# Editing a nanobody against ribonuclease P protein component 4

The target is protein component 4 of ribonuclease P, the enzyme that trims precursor tRNAs, from a Candidatus Woesearchaeota archaeon.

Target sequence: MARYYRKPAKQQKLARERITELFSQATLRAQKQPELAKRYVILARKIGMKYKVRIPPELRRRFCRHCNAYWTSANSRIRLRKGMLVMYCLECRHFRRFRYK

The binder is a 126-residue nanobody, numbered sequentially rather than by an antibody scheme.

Starting sequence: QVQLVESGGGLVQAGGSLRLSCAASGRTGSIIAMGWFRQAQGKEREFVATILVINDVKYYTNSVKGRFTISRDDATNTVYLQMNSLKPEDTAIYYCAALVSADADDIRGAEYYDYWGQGTQVTVSS

Modelled complex:
Amino acid sequence: MARYYRKPAKQQKLARERITELFSQATLRAQKQPELAKRYVILARKIGMKYKVRIPPELRRRFCRHCNAYWTSANSRIRLRKGMLVMYCLECRHFRRFRYK
Amino acid sequence: QVQLVESGGGLVQAGGSLRLSCAASGRTGSIIAMGWFRQAQGKEREFVATILVINDVKYYTNSVKGRFTISRDDATNTVYLQMNSLKPEDTAIYYCAALVSADADDIRGAEYYDYWGQGTQVTVSS
Repeated sequence: MARYYRKPAKQQKLARERITELFSQATLRAQKQPELAKRYVILARKIGMKYKVRIPPELRRRFCRHCNAYWTSANSRIRLRKGMLVMYCLECRHFRRFRYK
Repeated sequence: QVQLVESGGGLVQAGGSLRLSCAASGRTGSIIAMGWFRQAQGKEREFVATILVINDVKYYTNSVKGRFTISRDDATNTVYLQMNSLKPEDTAIYYCAALVSADADDIRGAEYYDYWGQGTQVTVSS
């Protein structure tokens, strides 16, 4: 049987709103409560997986994909090289690279 | 090709707050980072805070962490510096700067910023 349960569009809309709120809370907590900010990132990713919704690209760029740390000046290092922003996560020693031209 | 206009400076008592604004115009699509530097009388220009356009990650000098917040409005290409718990040591001319260069070893280095505003005076009295 190929039929399977599909998440209602209303539940996906609520999941997107919850994800956005979690990232707003992570931003507020990041300086003084970095472990709480990480927990919000973890929860937002779990919500996205459960309801089949993608975290928006602008929010996906704010944390480390390997350890879920919400990036701040205390836990990241940045260098700019022609066309490339290289972010190094000080928590787990993984790099993330972004093109910006 | 980028013009920066600061506003919001002034005189305030210690413990007070000010909010600086910096509006960017011109070829703003090439801006990689926008930030704030300050220069006190008789001293070298020093880094205060910067924000990355691509992901809004923020960098602060140690002496302002927890007191200053940098933010950006993407729709208006405007950067703000909310300055709370101001101290006399924060007295300086505050300059907005924009980084459009492709290479920078340290985004806290003033030498990597290509465009500068004229500055706005912040004076904190004891």

The site spans target strands carrying the hydrophobic I78, L80, L85, M87 and F98, bordered by the basic R61, R62, R81 and K82. The nanobody initially meets it mainly through its CDR2 and CDR3 loops.

All structures and binding effects here are computed, not measured. Every edit is to the binder, and each mutant is built on and compared with the template, the best design so far.

## 1. Y59→F

Y59, in CDR2, packs against the target's S73 and I78 and hydrogen-bonds to S76. If Y59→F is introduced, binding is predicted to improve, and this mutant becomes the template. F59 keeps the packing but loses the hydrogen bond. Perhaps the hydroxyl gains too little from that bond to repay its removal from water.

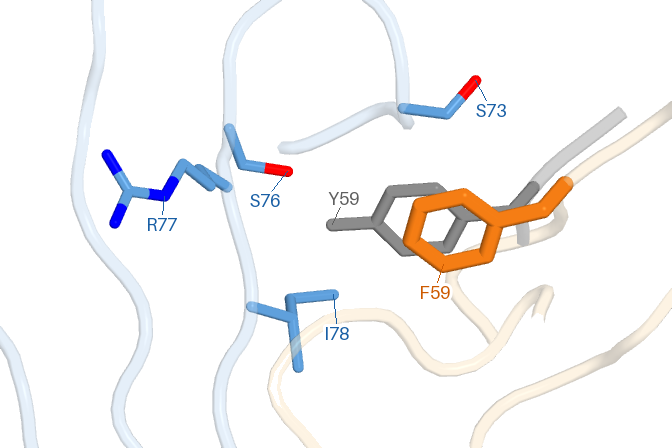
Y59→F beside target S73, S76 and I78, with the old side chain gray, the new one orange and target residues blue. The close-ups each come from a single predicted structure, whose polar contacts are dashed; the text follows the consensus of the predictions, so the two can differ.

## 2. A104→T

A104, in CDR3, rests on the target's L80 and shares a backbone hydrogen bond with it. No effect on affinity is expected from A104→T, and the template stays. Threonine keeps both contacts, plausibly because a main-chain bond depends little on the side chain.

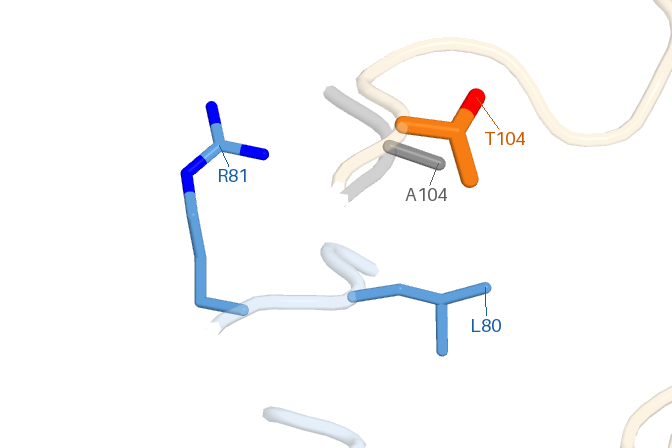
A104→T beside target L80 and R81.

## 3. G29→Y and I107→E

G29, in CDR1, has no steady target contact, while I107, in CDR3, grazes the target's L80. In this binder, the pair sharply reduces predicted binding and is dropped. No reliable pose emerges. A charge near leucine or the loss of a flexible glycine could be responsible.

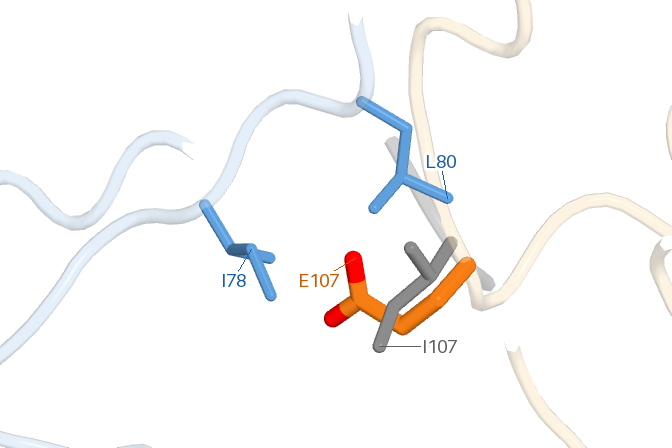
I107→E beside target I78 and L80.

## 4. L52→W, F59→N and S101→D

L52, in CDR2, lies against the target's I78 and L85, and F59 against S73 and I78. The binder's S101, in CDR3, only brushes target L80. Applied together, these edits are predicted to be highly detrimental and are discarded. The placement becomes uncertain; added bulk and polarity may both suit this hydrophobic patch poorly.

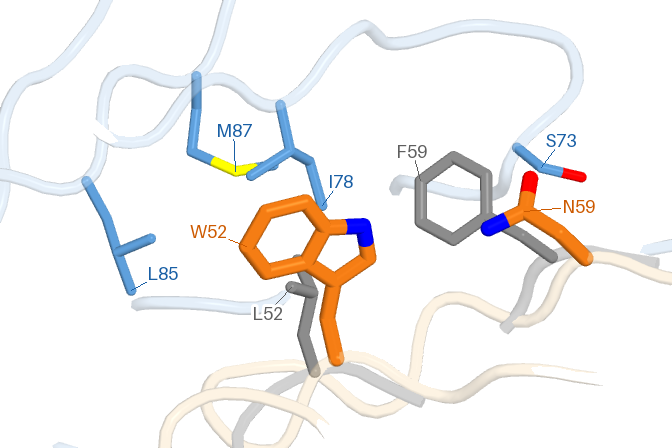
L52→W and F59→N among target S73, I78, L85 and M87.

## 5. L99→Y and S101→F

The binder's L99, in CDR3, packs against the target's L80, which S101 lightly touches. The double mutant, modelled with the target, is seemingly a weaker binder and is set aside. Its pose is unresolved, but two aromatic rings might crowd the space around L80.

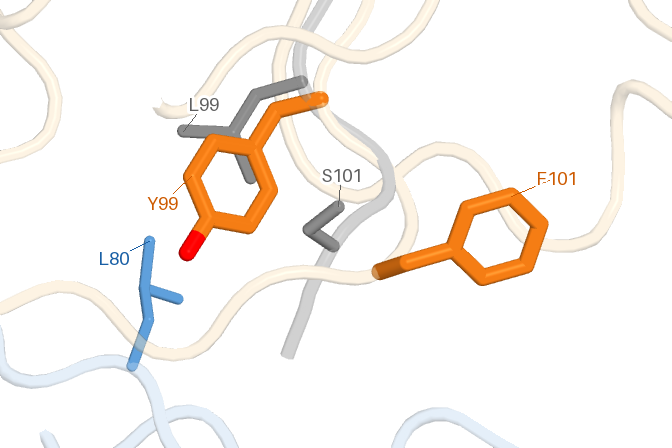
L99→Y and S101→F around target L80.

## 6. S101→A and D105→L

S101 has only its marginal contact with target L80, whereas D105, in CDR3, forms a salt bridge with target R81. In the presence of both edits, predicted binding appears greatly diminished, so neither is kept. No dependable pose results. Leucine cannot form the salt bridge, a plausible cause, though neither edit is tested alone.

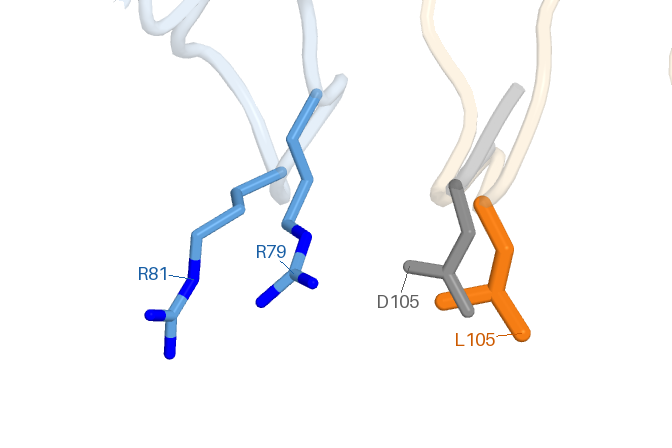
D105→L beside target R79 and R81.

## 7. I31→M, N55→P and D105→E

I31, in CDR1, grazes the target's Y100, and D105 pairs with R81. N55, in CDR2, packs against target R61 and R62 and hydrogen-bonds to the R61 backbone. If all three edits are introduced, binding is expected to weaken greatly, and the template stands. With no trustworthy pose, the cause is open: proline may distort CDR2, or the longer glutamate may misplace its charge.

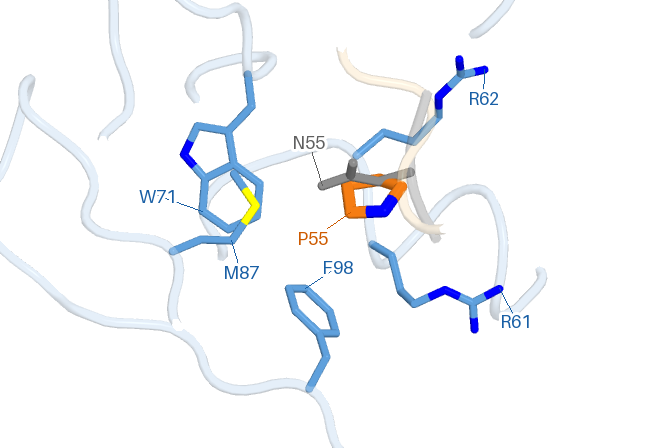
N55→P, laid onto the template's pose, near target R61, R62 and W71.

## 8. N55→L, F59→H and S101→G

N55 contacts the target's R61 and R62, F59 meets S73 and I78, and S101 skims L80. The computed effect on affinity is detrimental, and the edits are rejected. The complex is too uncertain to show why, although leucine lacks asparagine's hydrogen-bonding group and histidine is more polar than phenylalanine.

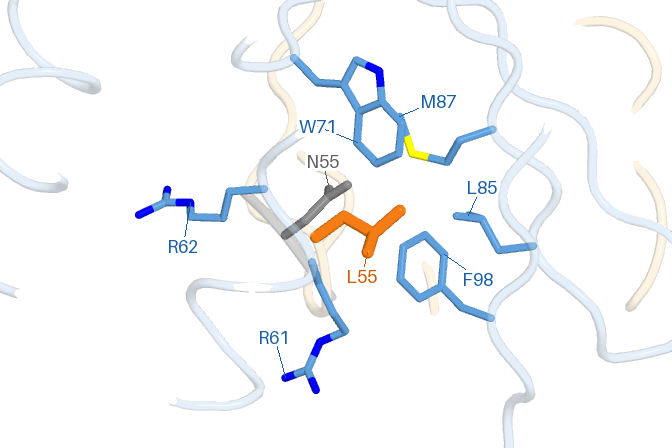
N55→L, laid onto the template's pose, near target R61, R62 and F98.

## 9. F59→Y and D103→Y

F59 sits against the target's S73 and I78, and D103, in CDR3, hydrogen-bonds to the backbone of target K82. In this binder, the two edits reduce predicted binding and are not retained. No convincing pose is found. F59→Y undoes the gain of mutant 1, and losing an acid beside a basic loop may add to the cost.

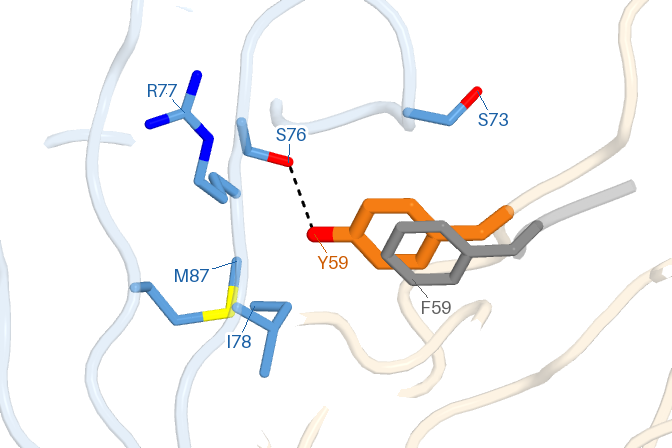
F59→Y beside target S73, S76 and I78.

## 10. I31→L, N55→Y and A104→L

I31 brushes the target's Y100, N55 engages R61 and R62, and A104 holds L80 through packing and a backbone bond. Applied to this binder, the three edits are predicted to be beneficial, giving a new template.

The pose shifts. L31 has no steady contact, while Y55 now lies against target R99, Y100 and K101. L104 keeps its hold on L80, adds packing with R79 and bonds through its backbone to R81. The binder's F59 gains target L85 and M87, and its V57 gains R61. In exchange, binder I32 leaves L80, L52 leaves I78, and I54 loses a backbone bond to R61. The larger side chains may favor this new seating, but no single edit can take the credit.

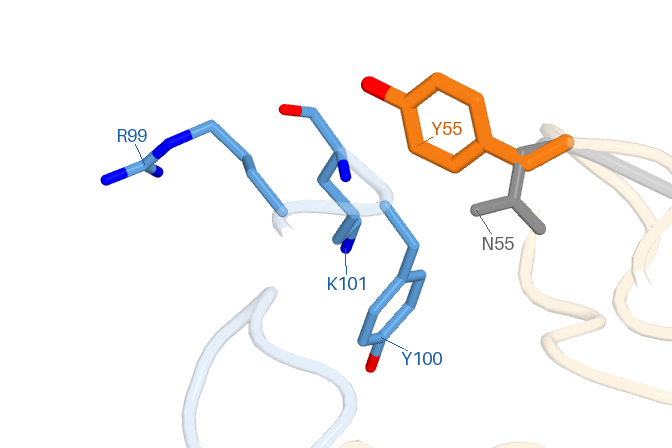
N55→Y near target R99, Y100 and K101, with the old binder laid onto the new pose.

## 11. L52→V

In the shifted pose, L52 only lightly touches the target's L80 and L85. The L52→V variant is modelled as a much weaker binder and is discarded. It has no reliable pose, and such slight contacts do not explain the loss. Leucine's shape may support the binder's own loops.

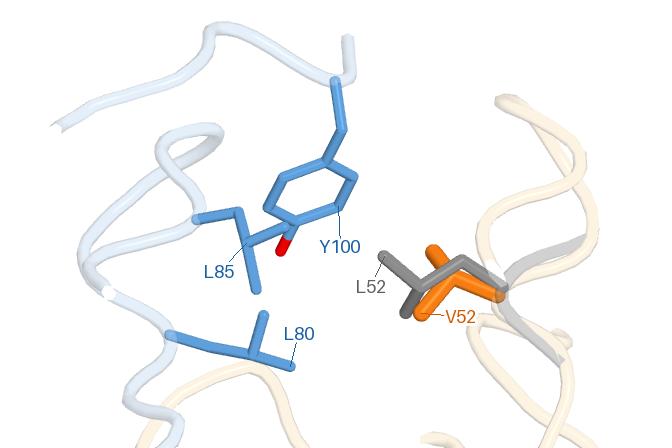
L52→V, laid onto the template's pose, near target L80, L85 and Y100.

## 12. Y55→R

Y55 packs against the target's R99, Y100 and K101. In the presence of Y55→R, predicted binding appears enhanced, and this mutant takes over as template. R55 retains the packing with Y100 alone. Arginine can stack favorably on an aromatic ring, but with fewer partners and basic neighbors, the contacts do not fully explain the gain.

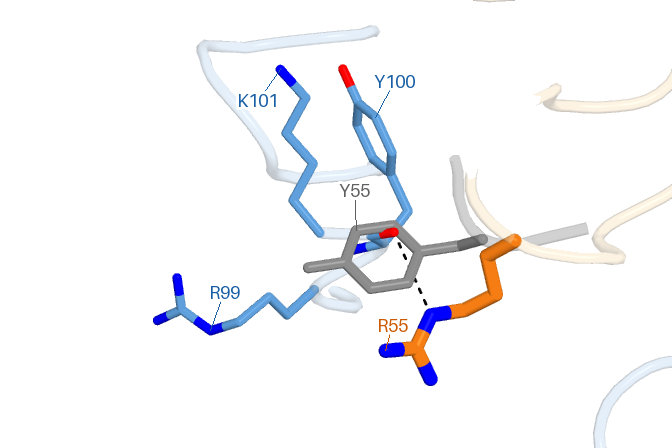
Y55→R beside target R99, Y100 and K101.

## 13. I54→F and A102→D

I54, in CDR2, rests against the target's K101, and A102, in CDR3, shares a backbone hydrogen bond with target K82. If both edits are introduced, binding is predicted to improve, and both enter the template. F54 stays on K101, which the binder's I32 now also reaches, and D102 adds packing with K82 to the backbone bond. A ring against lysine and an acid near a basic loop could each help; their shares are unknown.

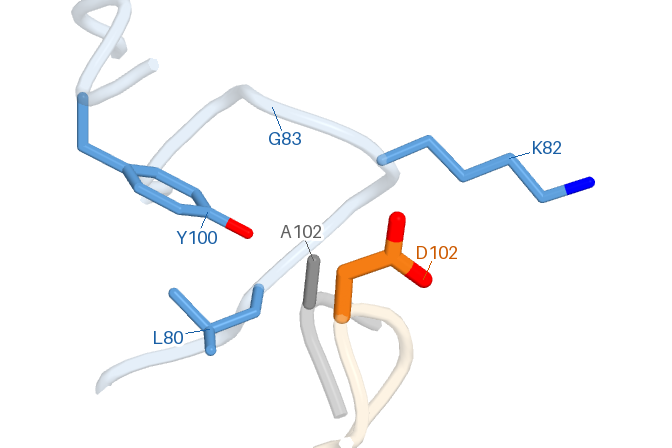
A102→D beside target L80, K82, G83 and Y100.

## 14. F54→I, D102→A and R108→E

F54 meets the target's K101, and D102 meets K82. R108, in CDR3, packs against target S73 and I78 and hydrogen-bonds to both the side chain and backbone of S76. The expected effect on affinity is strongly detrimental, so the template is unchanged. No credible pose remains. Two edits merely restore mutant 12, which points to R108→E as the added harm, probably because glutamate cannot donate arginine's hydrogen bonds.

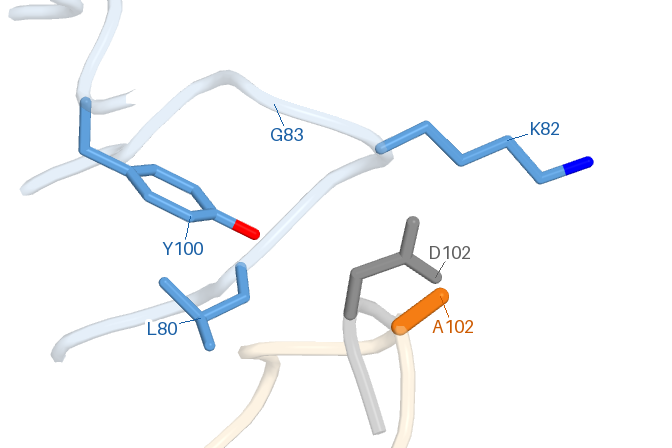
D102→A, laid onto the template's pose, near target L80, K82 and Y100.

## 15. R55→W and D102→M

In the current template, R55 lies on the target's Y100 and hydrogen-bonds to the R99 backbone, while D102 holds K82. In this binder, the pair greatly reduces predicted binding and is dropped. The pose moves: W55 lands on target I78 and M87, and M102 merely grazes L85. The binder's I32 and L52 both lose target Y100, and I32 also loses K101. The new hydrophobic contacts apparently cannot replace the old anchors.

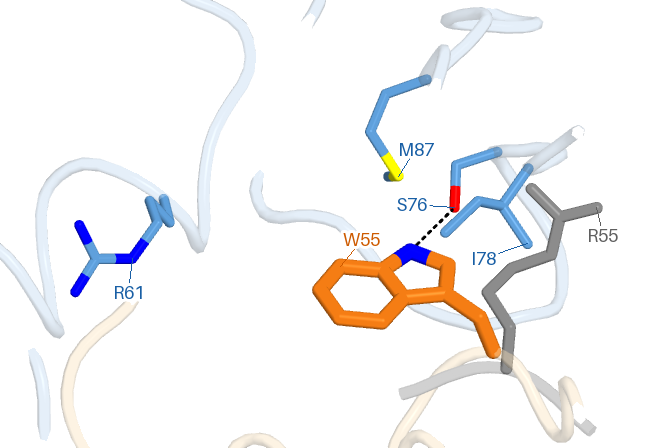
R55→W near target R61, I78 and M87, with the old binder laid onto the new pose.

## 16. D102→E

D102 packs against the target's K82 and bonds to it backbone to backbone. Applied to this binder, D102→E is predicted to be neutral, and aspartate stays. E102 keeps the backbone bond and reaches target Y100 with a hydrogen bond and K101 with a salt bridge. Its packing with K82 is lost, as is that of binder I32 with K101, so gains and losses may cancel.

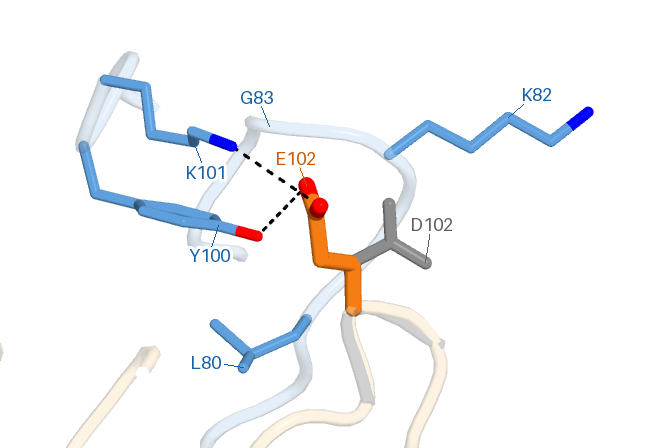
D102→E beside target K82, Y100 and K101.

## 17. D102→S, L104→D and I107→F

D102 holds the target's K82, and L104 packs against R79 and L80, with backbone bonds to L80 and R81. I107 packs against target I78 and pairs with its backbone. The triple mutant is computed to be a far weaker binder and is rejected. Its pose is uncertain; a charge beside L80 or a bulky ring at I78 could disturb the backbone pairing.

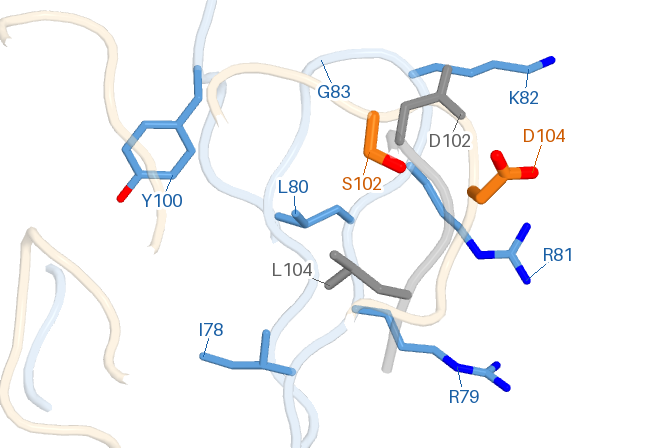
D102→S and L104→D along target R79, L80, R81 and K82.

## What the predictions favor

The best design is mutant 13, carrying I31→L, I54→F, N55→R, Y59→F, A102→D and A104→L. It has a confidently modelled interface and is predicted to bind far better than the starting design.

Final sequence: QVQLVESGGGLVQAGGSLRLSCAASGRTGSLIAMGWFRQAQGKEREFVATILVFRDVKFYTNSVKGRFTISRDDATNTVYLQMNSLKPEDTAIYYCAALVSDDLDDIRGAEYYDYWGQGTQVTVSS

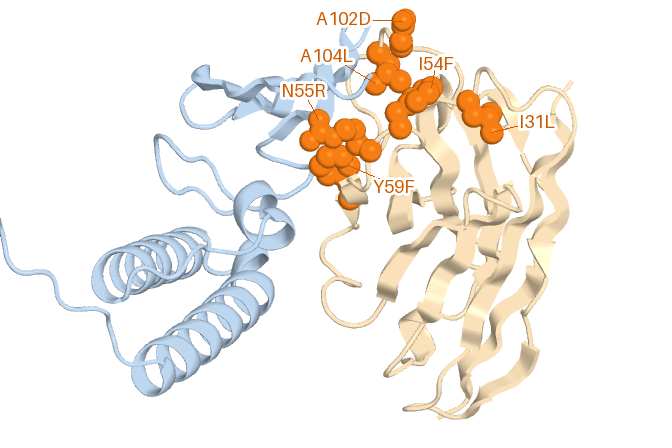
The final complex, with the target pale blue, the binder pale orange and side chains that differ from the start as orange spheres.

The predictions favor a CDR3 that runs along the target's I78 to K82, making backbone bonds from binder positions 102, 104 and 107. Hydrophobic L104 and I107 cover target L80 and I78. Acids suit the basic border: binder D103 and D105 pair with target R81, and aspartate or glutamate serves at 102. The binder's R108 supplies hydrogen bonds to target S76.

In CDR2, the models favor phenylalanine at 59 over the target's I78, L85 and M87, leucine at 52 and arginine at 55 against target Y100, and F54, though untested alone, against K101.

The clearest things to avoid are shortening L52 to valine and, by inference, reversing the charge of R108. Removing the CDR3 acids, crowding target L80 with aromatic rings, or placing polar residues on the hydrophobic patch also accompanies weaker predicted binding, but only in combined edits, so these warnings are less certain.